The target was a copper chaperone from Paenibacillus.

Target sequence: MNDIKVSVGNLCACKEAAIRNAFAGRGALAAINVQEGMIYISYDSRLIYFVEMLEMIEEQGCSVKKLIK

Starting nanobody binder, numbered sequentially along the chain: QVQLVESGGGLVQAGGSLTLSCVASGRTDDILLMGWFRQAPGKEREFVAAILIIDGLTNYADSVKGRFTISRDDAKNTVYLQMNSLKPEETAVYYCAAYDSSDGDYSPPNQWYWGQGTQVTVSS

In silico complex, binder last:
Amino acid sequence: MNDIKVSVGNLCACKEAAIRNAFAGRGALAAINVQEGMIYISYDSRLIYFVEMLEMIEEQGCSVKKLIK
Amino acid sequence: QVQLVESGGGLVQAGGSLTLSCVASGRTDDILLMGWFRQAPGKEREFVAAILIIDGLTNYADSVKGRFTISRDDAKNTVYLQMNSLKPEETAVYYCAAYDSSDGDYSPPNQWYWGQGTQVTVSS
């Protein structure tokens, strides 16, 4: 299991459930902090690729700003 | 804006090896990820390998795990794809890609940049 922190623009409470569910469908846990603009992801690299994480976030209308370890 | 230039493609026998290189130039400070995709004739472009810029963590498509290795030389803004034990079905145009985040106040959309591609042909 790996952990990554994603700084995200245009994040709102209205998007939390969709983001969480998208990651859960790939066996990943996404904890969203709207006030910080952060998504904390615990994932298995066998189950999800980085490009898929980026796509999932962008499909919700968010912009990925930084990836933080 | 970012420019990507691939090199190292060519013809190789099945079971052989080939190393692709991709040099990034331009505004590279906000690149989050670099990687390789490939597109065979009549097929959709598919993911091959990626490397995160911040810590060098790598992902591979299942079809290439154990045979391909992505690596990066930070000093040269260069990403490599070492391809071993090549199979004829891996014949494709290989594209280098970079995912760039906007750092401006107006937040233009994050953008994928693509090289023009390099042909890899694996003969049986």

All structures and binding changes described here were predicted by computation, not observed in experiments.

In the first mutant, which changed binder leucine 32 to isoleucine, asparagine 59 to threonine and tyrosine 99 to phenylalanine, the predicted effect on binding was unfavorable. In the starting binder, Leu32 (CDR1) lay against target Leu67, Asn59 (CDR2) hydrogen-bonded to the backbone of target Phe50, and Tyr99 (CDR3) hydrogen-bonded to target Glu58. A shorter threonine and a ring without its hydroxyl may have broken these bonds, but no reliable pose emerged. The starting design remained the parent sequence.

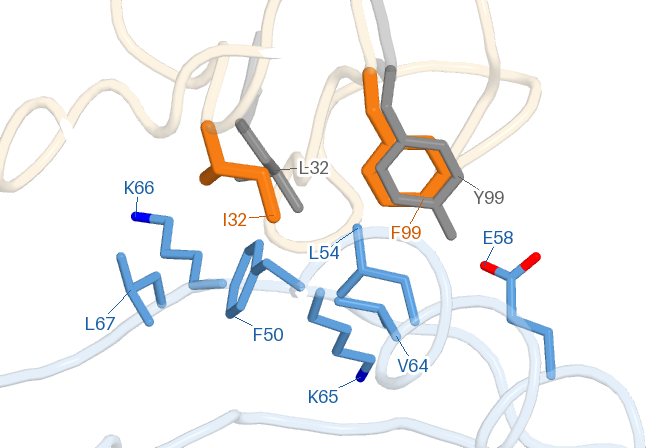
Binder tyrosine 99 to phenylalanine and leucine 32 to isoleucine near target Glu58 and Leu67, with old side chains gray, new ones orange and target residues blue. Each close-up shows one of several predicted models, with close polar atoms joined by dashes; some don't hold up in repeat predictions, and the text doesn't count them.

With leucine 52 to valine, serine 101 to glutamate and asparagine 110 to tyrosine, the binder's modelled hold loosened. Binder Leu52 (CDR2) had contacted target Phe50, while Ser101 and Asn110 (CDR3) had hydrogen-bonded to the target backbone at Lys65 and Val64, respectively. The mutant could not be placed confidently, leaving the cause unresolved.

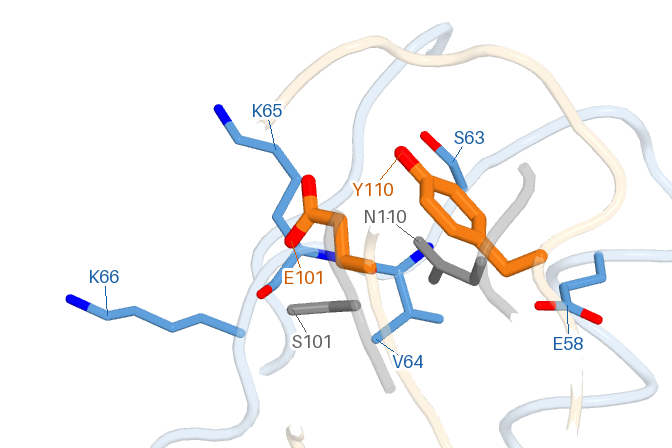
Binder asparagine 110 to tyrosine and serine 101 to glutamate near target Val64 and Lys65.

What changing binder tyrosine 99 to proline did to predicted binding was reduce it. Tyrosine had rested against target Leu54 and Glu58 on a helix. No dependable pose was obtained, but proline presumably lacked the reach to fill that space and offered Glu58 no hydrogen bond.

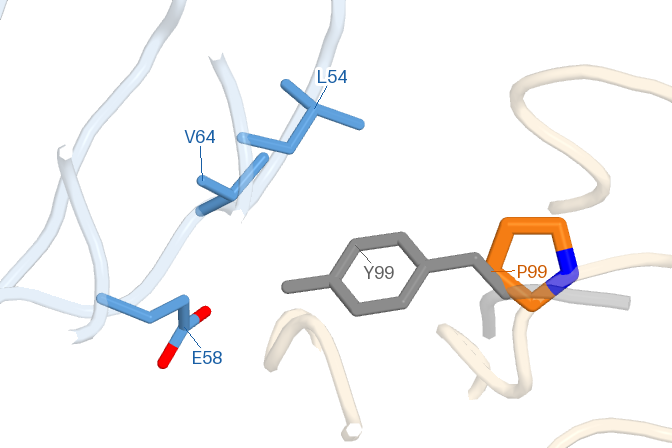
Binder tyrosine 99 to proline near target Leu54, Glu58 and Val64.

Leucine 52 to valine, aspartate 55 to asparagine and asparagine 110 to tyrosine were together computed to be unfavorable. Binder Asp55 (CDR2) had only grazed target Lys69. The other replacements were shared with the second mutant, which cast suspicion on them, although neither was isolated and the pose was again uncertain.

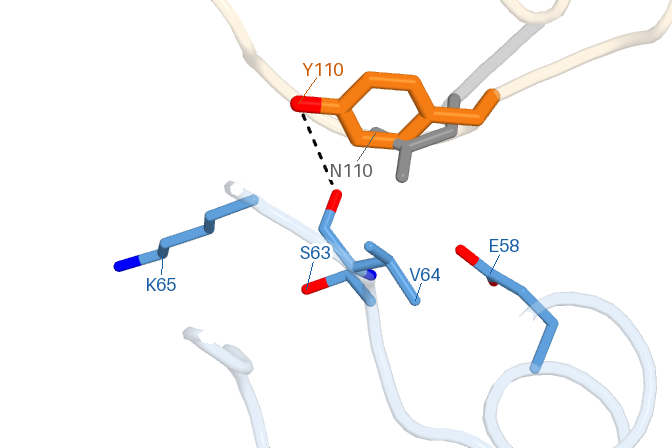
Binder asparagine 110 to tyrosine near target Glu58, Ser63 and Val64.

For isoleucine 54 to leucine, tyrosine 99 to arginine and serine 101 to glycine, binding was expected to hold roughly steady. Binder Arg99 kept contact with target Leu54 and formed a salt bridge with target Glu58. Binder Gly101 lost the hydrogen bond to target Lys65, and position 54 in CDR2 stayed peripheral. Elsewhere, binder Leu32 and Ser102 gained contacts, while Leu33 lost its packing against target Phe50. Gains and losses apparently cancelled, and the parent sequence was retained.

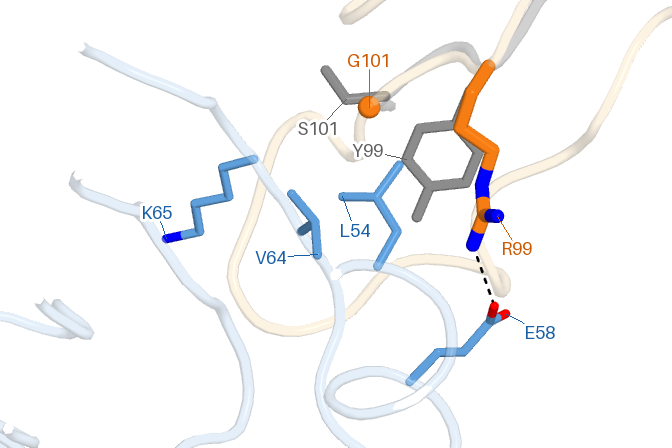
Binder tyrosine 99 to arginine and serine 101 to glycine near target Glu58 and Lys65.

Next, leucine 33 to arginine, leucine 52 to aspartate and serine 107 to proline were examined. Predicted binding was diminished. Both binder leucines had pressed against target Phe50, whereas Ser107 (CDR3) had no persistent partner. Charges beside that hydrophobic ring were a plausible cause, though there was no trustworthy pose to show it.

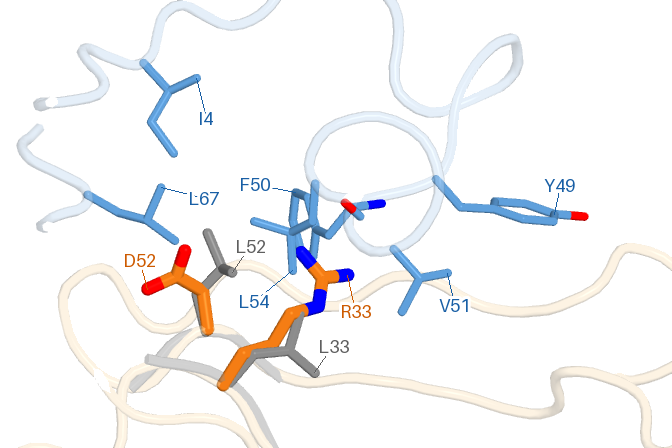
Binder leucine 33 to arginine and leucine 52 to aspartate, overlaid on the parent pose near target Phe50 and Val51.

On asparagine 110 to glycine, the computed verdict was favorable. Binder position 110 gave up its hydrogen bond to target Val64, but binder Ser102 now bonded to that residue backbone to backbone, and also to target Ser63. Glycine may have freed CDR3 to settle along this target strand. The mutant became the parent sequence.

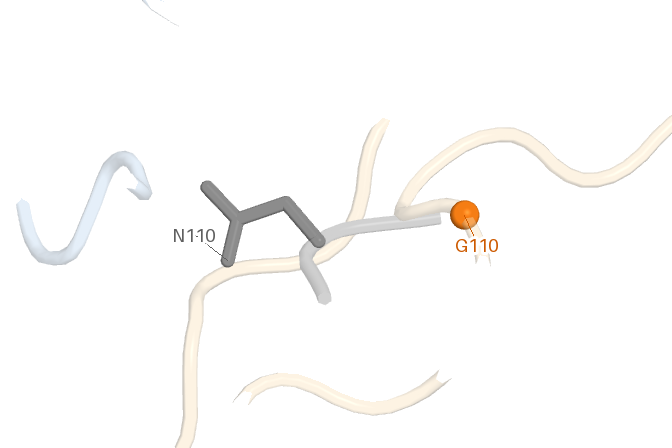
Binder asparagine 110 to glycine, with the old binder overlaid on the new pose and no target residue near enough to draw.

With asparagine 59 to histidine, the predicted hold loosened sharply. Binder Asn59 had fitted against target Tyr49 and Phe50 while bonding to the latter's backbone. The bulkier ring probably could not reproduce the amide's geometry, although its placement remained uncertain.

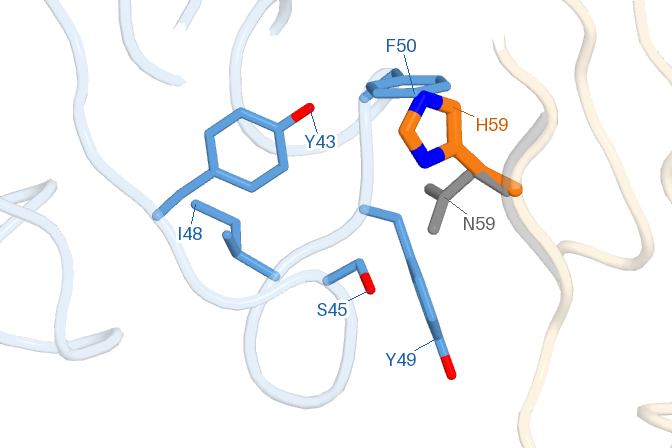
Binder asparagine 59 to histidine, overlaid on the parent pose near target Tyr49 and Phe50.

The effect of leucine 52 to phenylalanine, asparagine 59 to tyrosine and tryptophan 112 to lysine was to reduce modelled binding greatly. No convincing pose was found. Larger rings may have crowded target Phe50, and lysine was probably a poor substitute for binder Trp112 (CDR3) against the nonpolar target Val51.

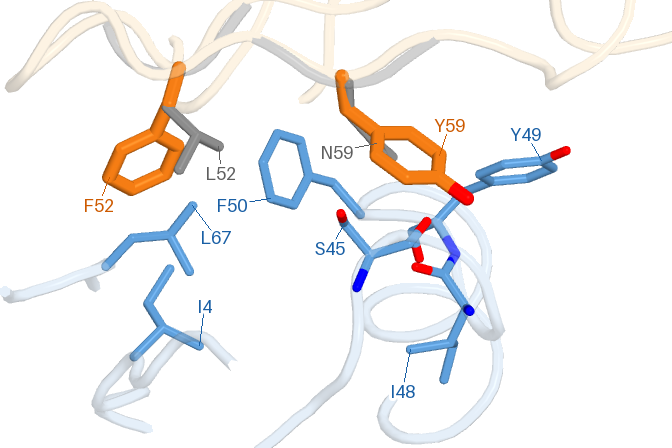
Binder asparagine 59 to tyrosine and leucine 52 to phenylalanine, overlaid on the parent pose near target Tyr49 and Phe50.

Leucine 33 to isoleucine was predicted to be strongly unfavorable. Binder Leu33 (CDR1) had leaned on target Phe50, and the mutant had no well-defined pose. Because these side chains share size and hydrophobicity, the result suggested that shape mattered, with branching close to the backbone poorly tolerated.

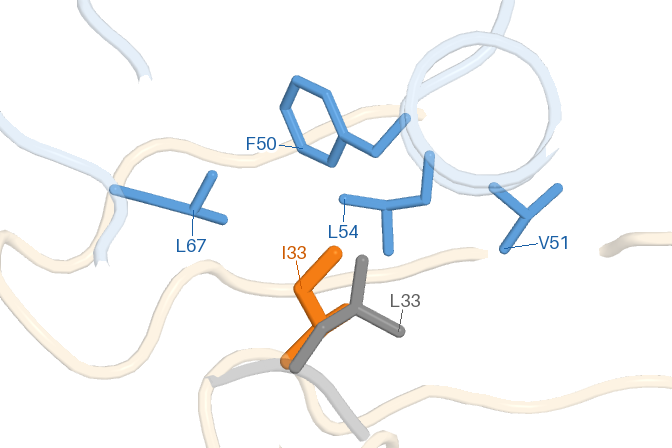
Binder leucine 33 to isoleucine near target Phe50, Val51 and Leu54.

For serine 101 to alanine, binding was expected to rise. Binder Ser101 had packed against target Lys65, whereas alanine only brushed target Val64 and Lys65. The contacts did not explain the gain. The replacement was carried forward.

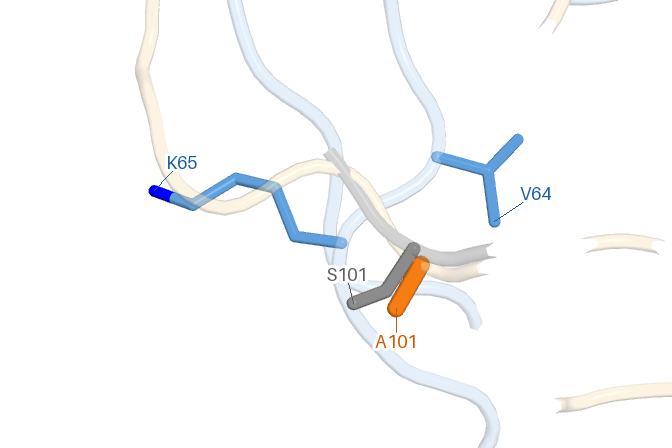
Binder serine 101 to alanine near target Val64 and Lys65.

Leucine 57 to alanine, glycine 104 to serine and aspartate 105 to asparagine were then examined. Computed binding was enhanced. Binder Ala57 (CDR2) still reached target Phe50, and binder Pro108 gained contact with target Gly61. However, CDR3 position 104 lost its hydrogen bond to target Ser63, and position 105 lost its backbone bond to target Asn10 and its salt bridge with target Lys65. The source of the improvement was therefore unclear. All three replacements entered the parent sequence.

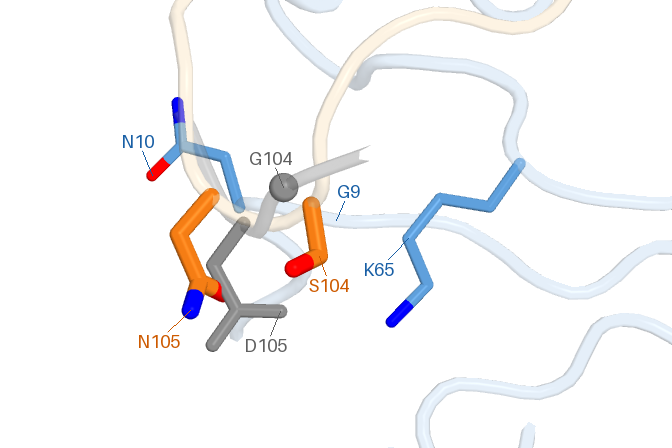
Binder aspartate 105 to asparagine and glycine 104 to serine near target Asn10 and Lys65.

Taking aspartate 100 to alanine, asparagine 105 to aspartate and serine 107 to alanine together, the predicted verdict was favorable. The restored binder Asp105 regained its backbone bond to target Asn10 and its salt bridge with target Lys65. Also in CDR3, Ala100 made no lasting contact, Ala107 skimmed target Asn10 and Gly61, and Gln111 gained packing against target Val64. The recovered charge pair plausibly helped, but was not tested alone. This mutant became the parent sequence.

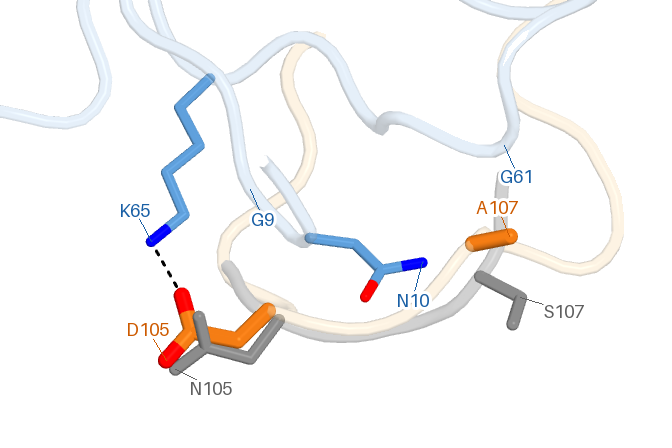
Binder asparagine 105 to aspartate and serine 107 to alanine near target Asn10, Gly61 and Lys65.

With alanine 50 to threonine, isoleucine 54 to tyrosine and tryptophan 112 to tyrosine, the modelled hold weakened greatly. Binder Ile54 had lain along target Leu67, Ile68 and Lys69, whereas tyrosine met target Lys66 and Ile68, and the salt bridge between binder Asp55 and target Lys69 disappeared. Binder Thr50 made only glancing contact, while Tyr112 and framework Phe47 failed to maintain the packing against target Val51. These losses apparently outweighed new CDR1 contacts.

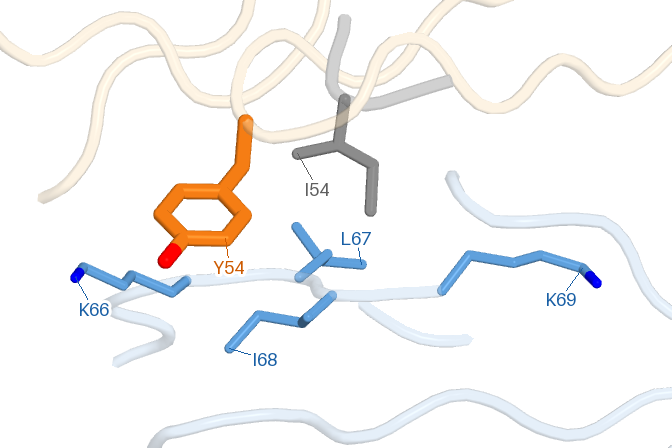
Binder isoleucine 54 to tyrosine near target Lys66, Leu67, Ile68 and Lys69.

What proline 108 to serine, glycine 110 to serine and glutamine 111 to asparagine did to predicted binding was essentially nothing. Binder Pro108 had contacted target Ser63, and binder Gln111 had packed against and hydrogen-bonded to target Val64. The new residues merely grazed target Glu58, while binder Ala101 gained packing against target Lys65. The lost contacts seemed dispensable in this combination, and the parent sequence was kept.

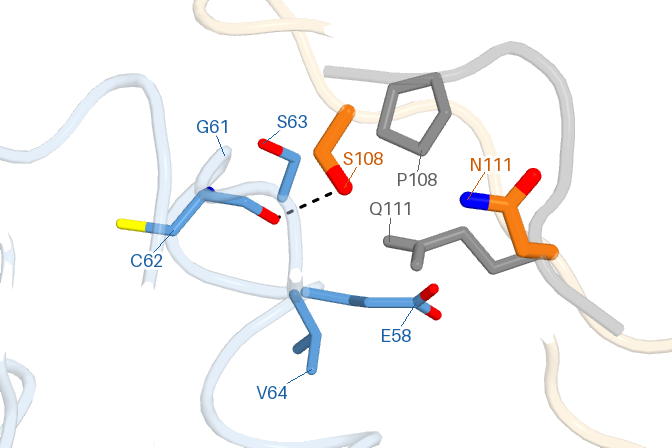
Binder glutamine 111 to asparagine and proline 108 to serine near target Glu58, Ser63 and Val64.

Alanine 101 to valine, aspartate 103 to serine and aspartate 105 to glutamate were jointly computed to be highly unfavorable. Binder Val101 pressed against target Lys65, but Ser103 and Glu105 had no stable partners. The salt bridge with target Lys65 vanished, as did hydrogen bonds to target Asn10, Ser63 and Val64. The bulkier valine or longer glutamate may have pushed CDR3 out of alignment.

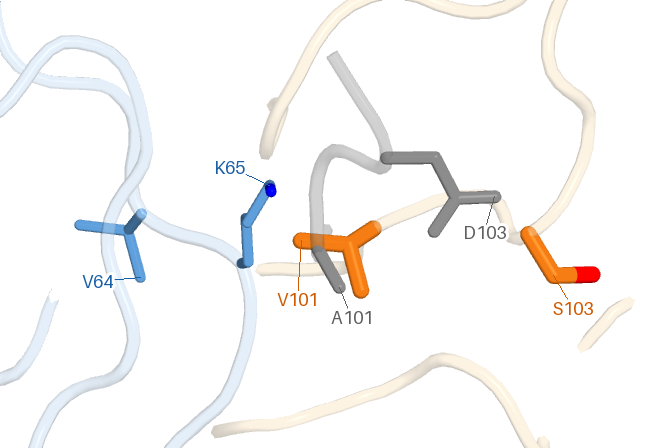
Binder alanine 101 to valine and aspartate 103 to serine near target Val64 and Lys65.

For tyrosine 99 to glutamine, binding was expected to fall steeply. Binder Gln99 still touched target Leu54 and hydrogen-bonded to target Glu58, but no longer packed against target Glu58 or Val64. Binder Gln111 also lost its grip on target Val64, and framework Asp62 its bond to target Tyr49. The hydrogen bond thus appeared insufficient without the ring's broad surface.

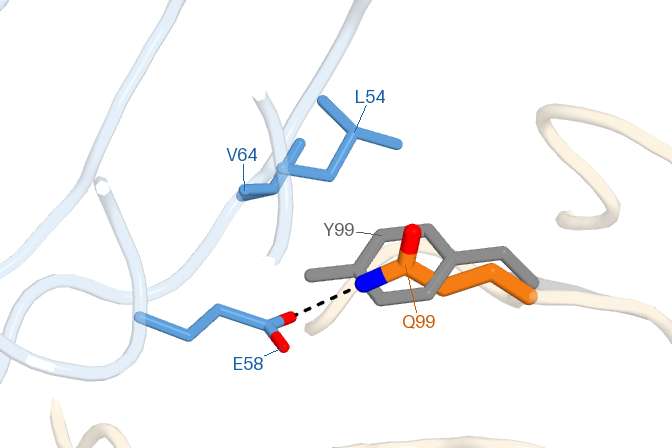
Binder tyrosine 99 to glutamine near target Leu54, Glu58 and Val64.

The best design overall was the thirteenth mutant, predicted to bind far better than the start. It carried leucine 57 to alanine, aspartate 100 to alanine, serine 101 to alanine, glycine 104 to serine, serine 107 to alanine and asparagine 110 to glycine.

Final sequence: QVQLVESGGGLVQAGGSLTLSCVASGRTDDILLMGWFRQAPGKEREFVAAILIIDGATNYADSVKGRFTISRDDAKNTVYLQMNSLKPEETAVYYCAAYAASDSDYAPPGQWYWGQGTQVTVSS

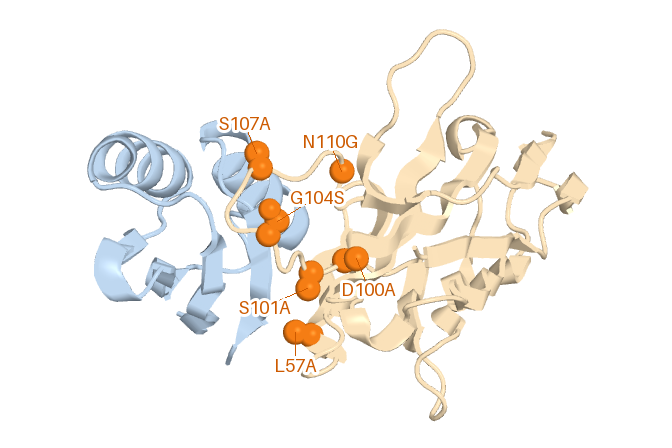
The final complex, with the target pale blue, the binder pale orange and side chains differing from the start as orange spheres.

The predictions favored a closely fitted hydrophobic surface around target Phe50 and Val51, supplied by binder Leu33, Phe47, Leu52 and Trp112, with alanine sufficient at 57 and the compact amide of Asn59 bonding to the target backbone. Binder position 99 was well served by tyrosine, which combined broad packing with a bond to target Glu58, although arginine was tolerated in one combination. Binder Leu32, Ile54 and Asp55 covered target Leu67 through Lys69.

Along target Ser63 to Lys65, the predictions favored small CDR3 residues at 101 and 110, backbone hydrogen bonds from binder Ser102 and Ser104, and aspartate at 105 facing target Lys65, though one improved mutant lacked that salt bridge. They disfavored isoleucine at binder position 33, histidine at 59, and proline or glutamine at 99. On the weaker evidence of combined replacements, they also argued against charges or larger rings beside target Phe50 and added bulk at binder positions 54, 101, 105 and 110.